Researcher: The starting design is an antibody Fv against a copper-binding protein from Rhodobacterales, possibly a single domain of it.

Target: MATTESGLILRDGFARAATPAAKAGAAFVVIENPTDMPDRLLAASTDAAKRVELHTHSMTDSGVMRMLHLPEGFEIPAGGQLVLERGGHHVMMMGLTRGLADGDAVEVTFTFERAGPVTVTLPVDLQRGAHGG

Starting design: VH: DVQLQESGPSLVKPSQTLSLTCSVTGDSDSNLLSSWIRKFPGNRLEYMGYVKNLGSTYYNPSLKSRISITRDTSKNQYYLDLNSVTTEDTATYYCANGLLEYWGQGTLVTVSA VL: DIVLTQSPATLSVTPGNSVSLSCRASQSVYYLLHWYQQKSHESPRLLIKFATQSLSGIPSRFSGSGSGTDFTLSINSVETEDFGMYFCQQLLQLPWTFGGGTKLEIK

How does it sit?

Modeller: All structures and outcomes here are computer predictions, not measurements. Numbering is sequential along each chain. Binder residues carry HC (heavy chain) or LC (light chain), and the rest belong to the target.

HC L33, HC Y50, LC L94 and LC W96 gather around P117. The second HC loop hydrogen-bonds to E5, while HC D29 forms a salt bridge with R114. The first two LC loops reach L42, H69 and P71.

Researcher: What about LC K49Y with LC L94V?

Modeller: LC K49, in the framework, grazes E113, and LC L94 rests against P117. The pair is predicted to be severely damaging. No reliable pose emerges, so contacts cannot explain why.

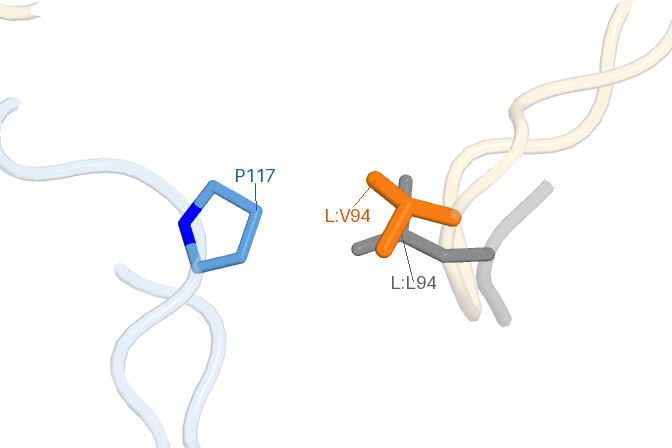
LC L94V near target P117, with the old side chain gray, the new one orange and target residues blue. These views use one predicted model apiece and draw its polar contacts as dashes; a bond that most other predictions lack is treated as absent in the text.

Researcher: And LC Y31R with LC Q93K?

Modeller: LC Y31 lies against P71, while LC Q93 has no lasting contact. This candidate is computed to be favorable and becomes the incumbent. The arginine keeps the P71 contact, the lysine reaches S45, and HC N53 gains a hydrogen bond to the E5 backbone. Positive charge plausibly suits a surface bearing D47 and E72, though neither mutation can be credited alone.

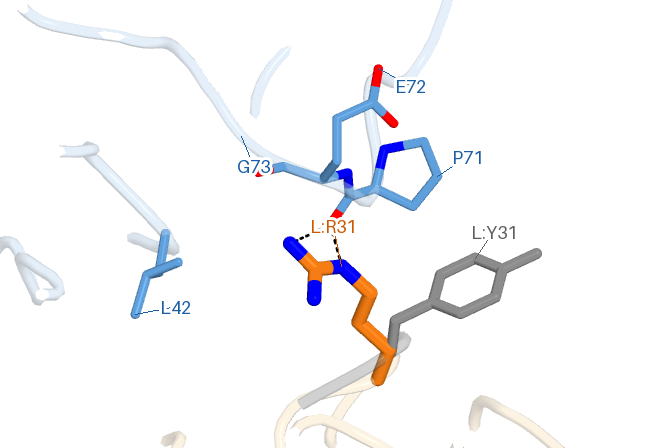
LC Y31R beside target L42, P71, E72 and G73.

Researcher: What if LC K49Y comes with LC L94P?

Modeller: In the incumbent, LC K49 forms a salt bridge with E113, and LC L94 still meets P117. The modelled interaction gets much weaker, again without a trustworthy pose. Losing the lysine's charge is a possible shared cause, but both candidates also replace the leucine.

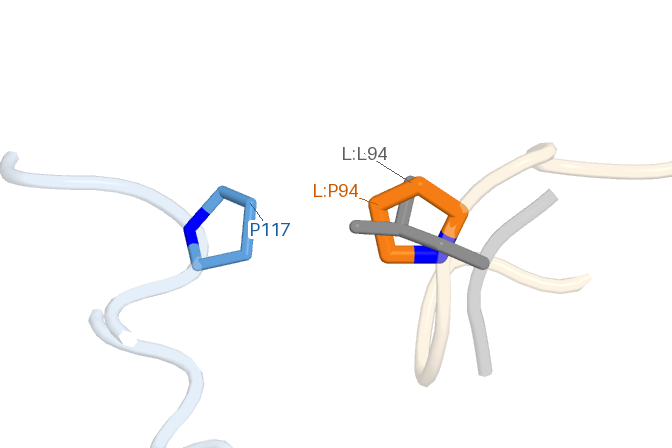
LC L94P near target P117.

Researcher: How do HC L54K and LC Y30D fare?

Modeller: HC L54 touches E5 and bonds to it through its own backbone. LC Y30 lies against R51, E53 and H69 and hydrogen-bonds to the V52 backbone. The mutations are predicted to stabilize the complex, so this is the new incumbent, carrying all four changes. HC K54 keeps the E5 contacts, and LC D30 trades the ring's contacts for a hydrogen bond to H69. That bond may help, as may a positive charge near E5.

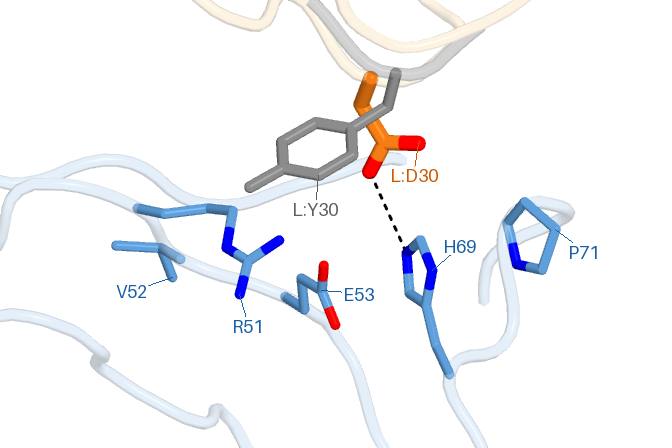
LC Y30D with target R51, V52, E53, H69 and P71.

Researcher: What do HC S30R and HC N31Y do?

Modeller: HC S30 has no regular partner, and HC N31 touches S6 and R114. The pair is predicted to be tolerated, with no real gain, so the incumbent stays. The arginine reaches M37, the tyrosine makes no persistent contact, and HC D29 loses its salt bridge. This loop seems able to rearrange at little cost.

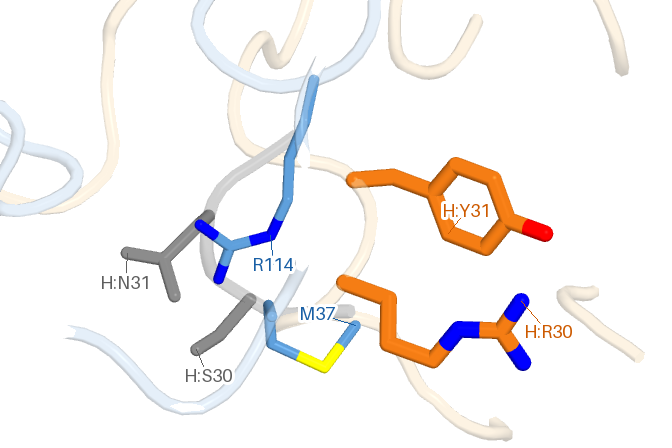
HC N31Y and HC S30R near target M37 and R114, with the old binder laid onto the new pose.

Researcher: How about LC D30F with LC F50N?

Modeller: LC D30 bonds to H69, and LC F50 leans on L42. The result is computed to be strongly unfavorable. The new phenylalanine meets V52 and E53 instead of H69, and the asparagine finds no stable partner. Giving up both a hydrogen bond and a hydrophobic contact probably accounts for it.

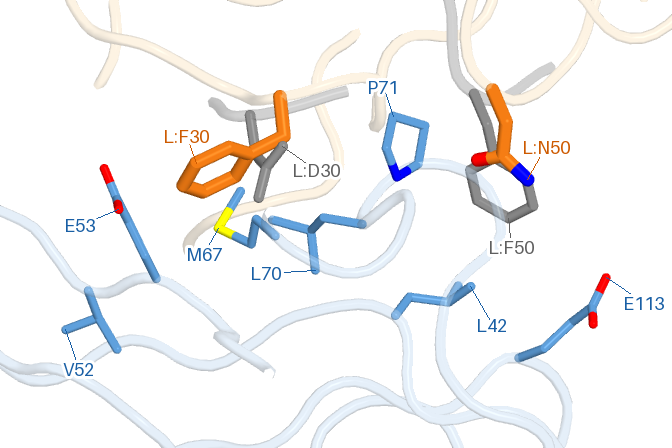
LC D30F and LC F50N amid target L42, V52, E53 and P71.

Researcher: And HC D29H with LC L32H?

Modeller: HC D29 pairs with R114, and LC L32 touches A43. These mutations are predicted to destabilize the complex greatly. HC H29 meets M37 and keeps a backbone hydrogen bond to R114, but no salt bridge. LC H32 contacts L42 and A43 and bonds to the L42 backbone. That salt bridge has already been lost without harm, so a polar ring beside these hydrophobic residues may be the larger problem.

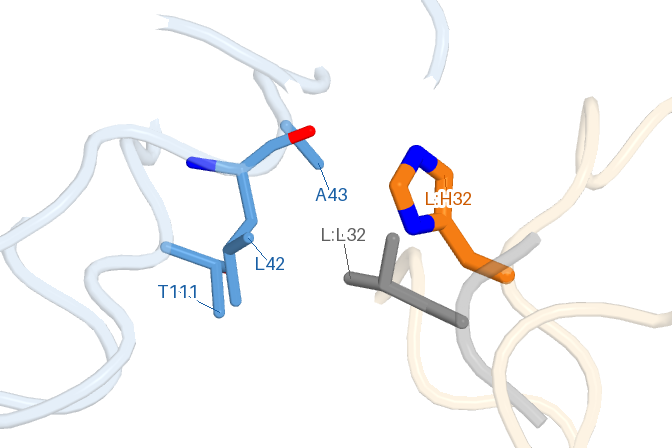
LC L32H beside target L42, A43 and T111.

Researcher: What happens with HC N31D and HC S56W?

Modeller: HC N31 touches S6 and R114, while HC S56 hydrogen-bonds to E5 through both side chain and backbone. The modelled interaction gets weaker. The aspartate gains a salt bridge with R114, but the tryptophan merely lies against T4 and E5. The lost hydrogen bonds likely outweigh the new charge pair.

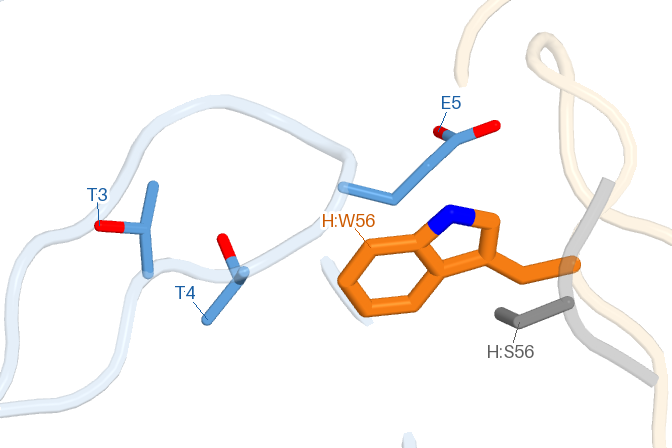
HC S56W with target T3, T4 and E5.

Researcher: What of LC L32D with LC F50G?

Modeller: The leucine and phenylalanine cover A43 and L42, respectively. Replacing them is predicted to be highly damaging. The aspartate only brushes those residues, the glycine makes no steady contact, and LC D30 sits near the like-charged E53. Probably this hydrophobic strand is left poorly covered.

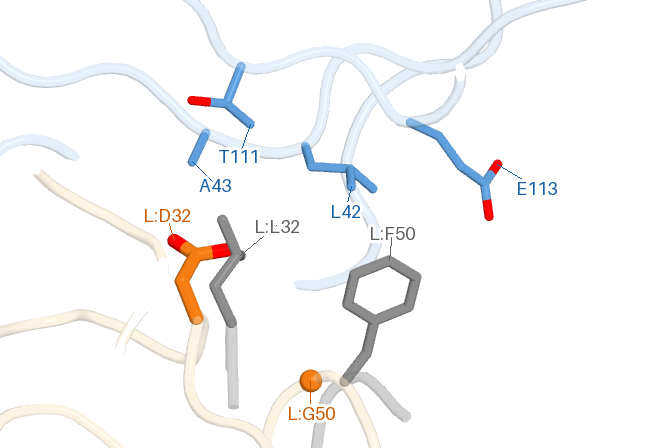
LC L32D and LC F50G near target L42, A43, T111 and E113.

Researcher: Suppose HC N31L is paired with HC S56N?

Modeller: Those replace the asparagine against S6 and R114 and the serine bonded to E5. The candidate is computed to be about neutral and does not displace the incumbent. The leucine holds no contact, and HC L33 slips off G116 and P117. Unlike tryptophan, HC N56 preserves the backbone hydrogen bond to E5, which may be the bond that matters more.

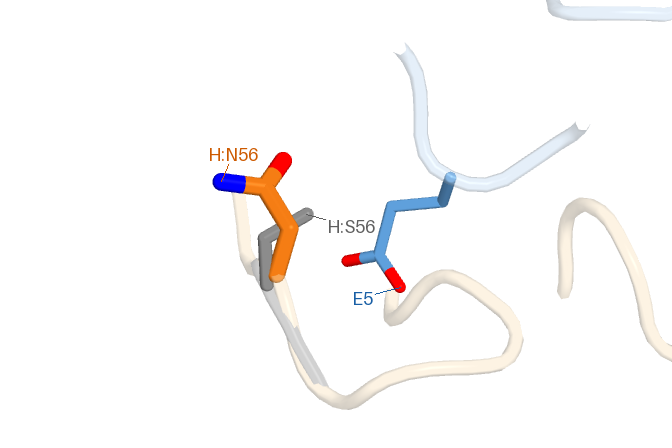
HC S56N beside target E5.

Researcher: And LC D30Y with LC R31K?

Modeller: LC D30 bonds to H69. In the incumbent, LC R31 lies along P71 and E72 and hydrogen-bonds to their backbone. The modelled interaction becomes far weaker. The restored tyrosine bonds to the V52 backbone and touches E53 and H69, while the lysine retains only the P71 contact. Either mutation removes hydrogen bonds that could matter.

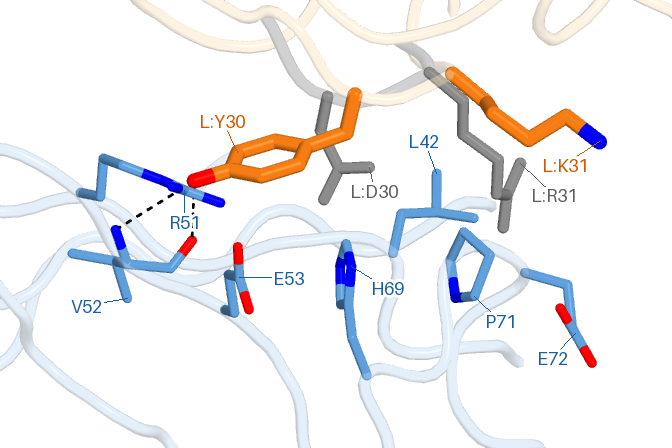
LC D30Y and LC R31K with target V52, E53, H69, P71 and E72.

Researcher: What about HC L99F and LC L32F?

Modeller: HC L99 rests against E113, and LC L32 against A43. This pair is computed to be unfavorable. Both rings add contact with L42, and the HC ring also reaches T111, but the first HC loop loses some of its hold on R114 and S6. The extra bulk may nudge the binder out of position.

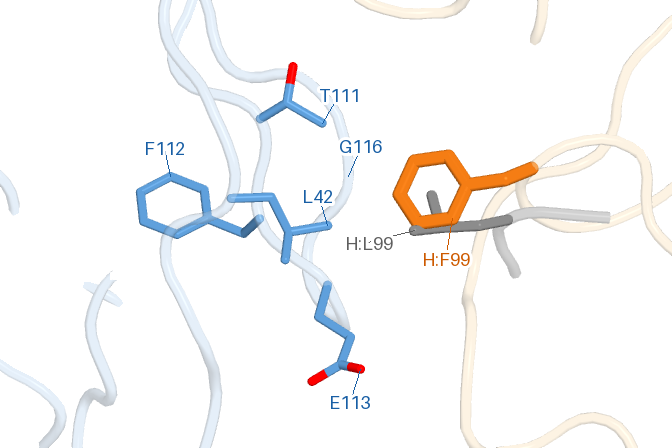
HC L99F near target L42, T111, F112 and E113.

Researcher: How does HC K52S do with HC S56W?

Modeller: HC K52 touches E5 and hydrogen-bonds to the P117 backbone, and HC S56 bonds to E5. The combination is predicted to destabilize the complex severely. Both replacements touch E5, but those hydrogen bonds vanish. The drop exceeds that of the earlier tryptophan candidate, hinting that the lysine matters, although that candidate's added salt bridge may have softened its loss.

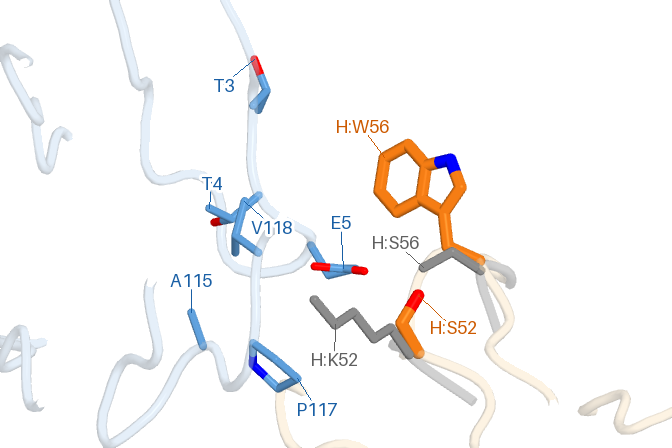
HC K52S and HC S56W near target T4, E5, A115 and P117.

Researcher: And HC N31R with LC L32A?

Modeller: The asparagine meets S6 and R114, and the leucine meets A43. The modelled interaction is essentially unchanged, so the incumbent remains. The arginine forms a salt bridge with D36 but sits near the positive R114, perhaps cancelling the benefit. The alanine loses the A43 contact, suggesting it is dispensable unless the arginine compensates.

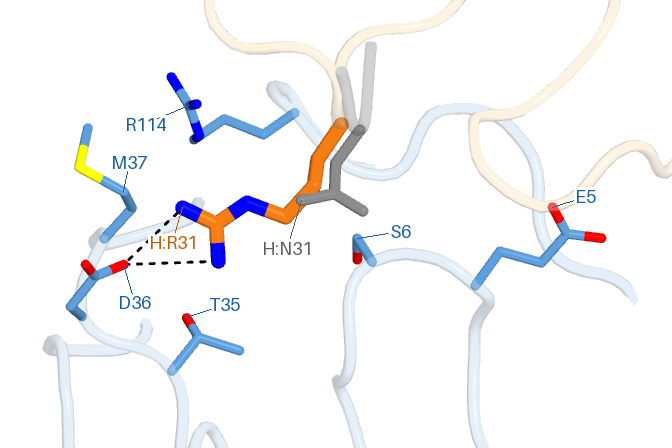
HC N31R among target S6, D36, M37 and R114.

Researcher: What about HC N31S with LC R31K?

Modeller: HC N31 contacts S6 and R114, and LC R31 bonds to the backbone of P71 and E72. These mutations are predicted to be tolerated, without overtaking the incumbent. The serine has no lasting contact, HC D29 loses its salt bridge, and the lysine keeps only P71. Since lysine appears acceptable here, LC D30Y is the likelier cause of the large drop when it accompanied LC R31K.

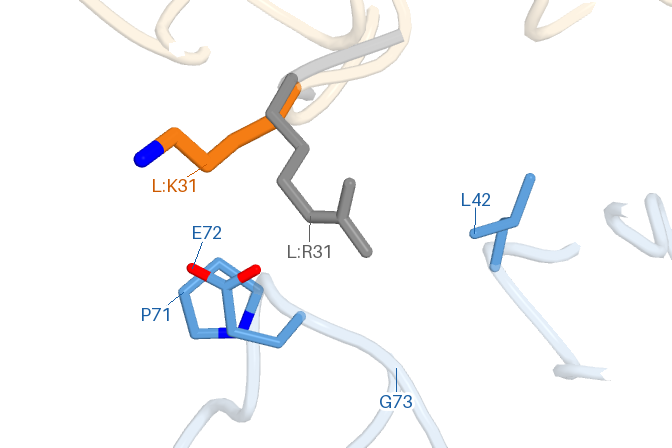
LC R31K beside target L42, P71, E72 and G73.

Researcher: And LC L32V with LC W96F?

Modeller: LC L32 touches A43, and LC W96 sits against P117. The outcome is computed to be very unfavorable. The valine scarcely reaches A43, the phenylalanine still meets P117, and HC L99 loses E113. Given that alanine was tolerated at LC 32, I suspect the smaller ring supports the interface less well, though valine's branched shape could also contribute.

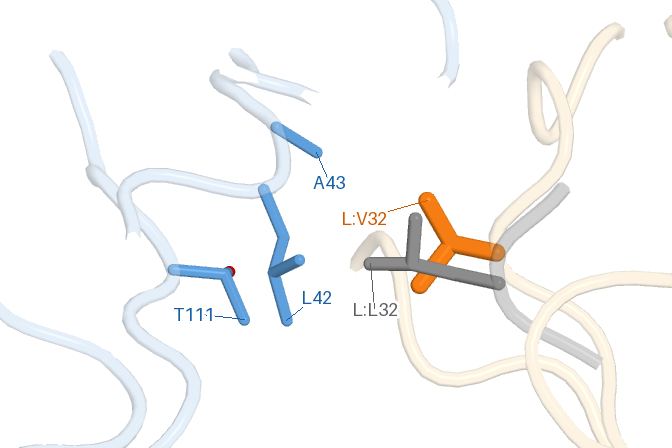
LC L32V near target L42, A43 and T111.

Researcher: Which design is best overall?

Modeller: The incumbent with HC L54K, LC Y30D, LC Y31R and LC Q93K. Together they are predicted to be strongly advantageous over the start, with a confidently modelled interface in which LC K93 also forms a salt bridge with D47.

Final design: VH: DVQLQESGPSLVKPSQTLSLTCSVTGDSDSNLLSSWIRKFPGNRLEYMGYVKNKGSTYYNPSLKSRISITRDTSKNQYYLDLNSVTTEDTATYYCANGLLEYWGQGTLVTVSA VL: DIVLTQSPATLSVTPGNSVSLSCRASQSVDRLLHWYQQKSHESPRLLIKFATQSLSGIPSRFSGSGSGTDFTLSINSVETEDFGMYFCQQLLKLPWTFGGGTKLEIK

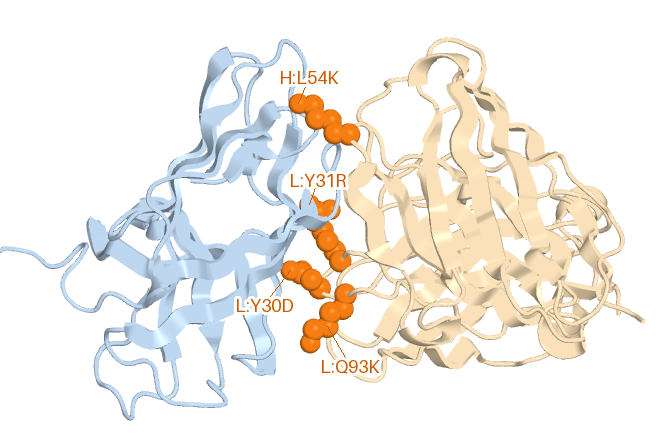
The whole final complex, with the target pale blue, the binder pale orange and side chains that differ from the start as orange spheres.

Researcher: So what does this target want from a binder?

Modeller: Paired mutations make individual assignments tentative, but the predictions favor hydrophobic cover for P117, including LC L94 and LC W96, and an aromatic LC F50 against L42. They favor hydrogen bonding from HC K52 to the P117 backbone, a small polar HC 56 that keeps the backbone bond to E5, and aspartate at LC 30 for H69.

Positive side chains appear to suit the acidic surroundings: HC 54 by E5, LC 31 by E72, LC 49 by E113 and LC 93 by D47. HC 31 accepts varied side chains without predicted gain, and LC 32 accepts leucine or alanine.

The predictions argue against aromatics at LC 30, tryptophan at HC 56, polar or bulkier residues at LC 32, and stripping hydrophobic cover from L42 or P117.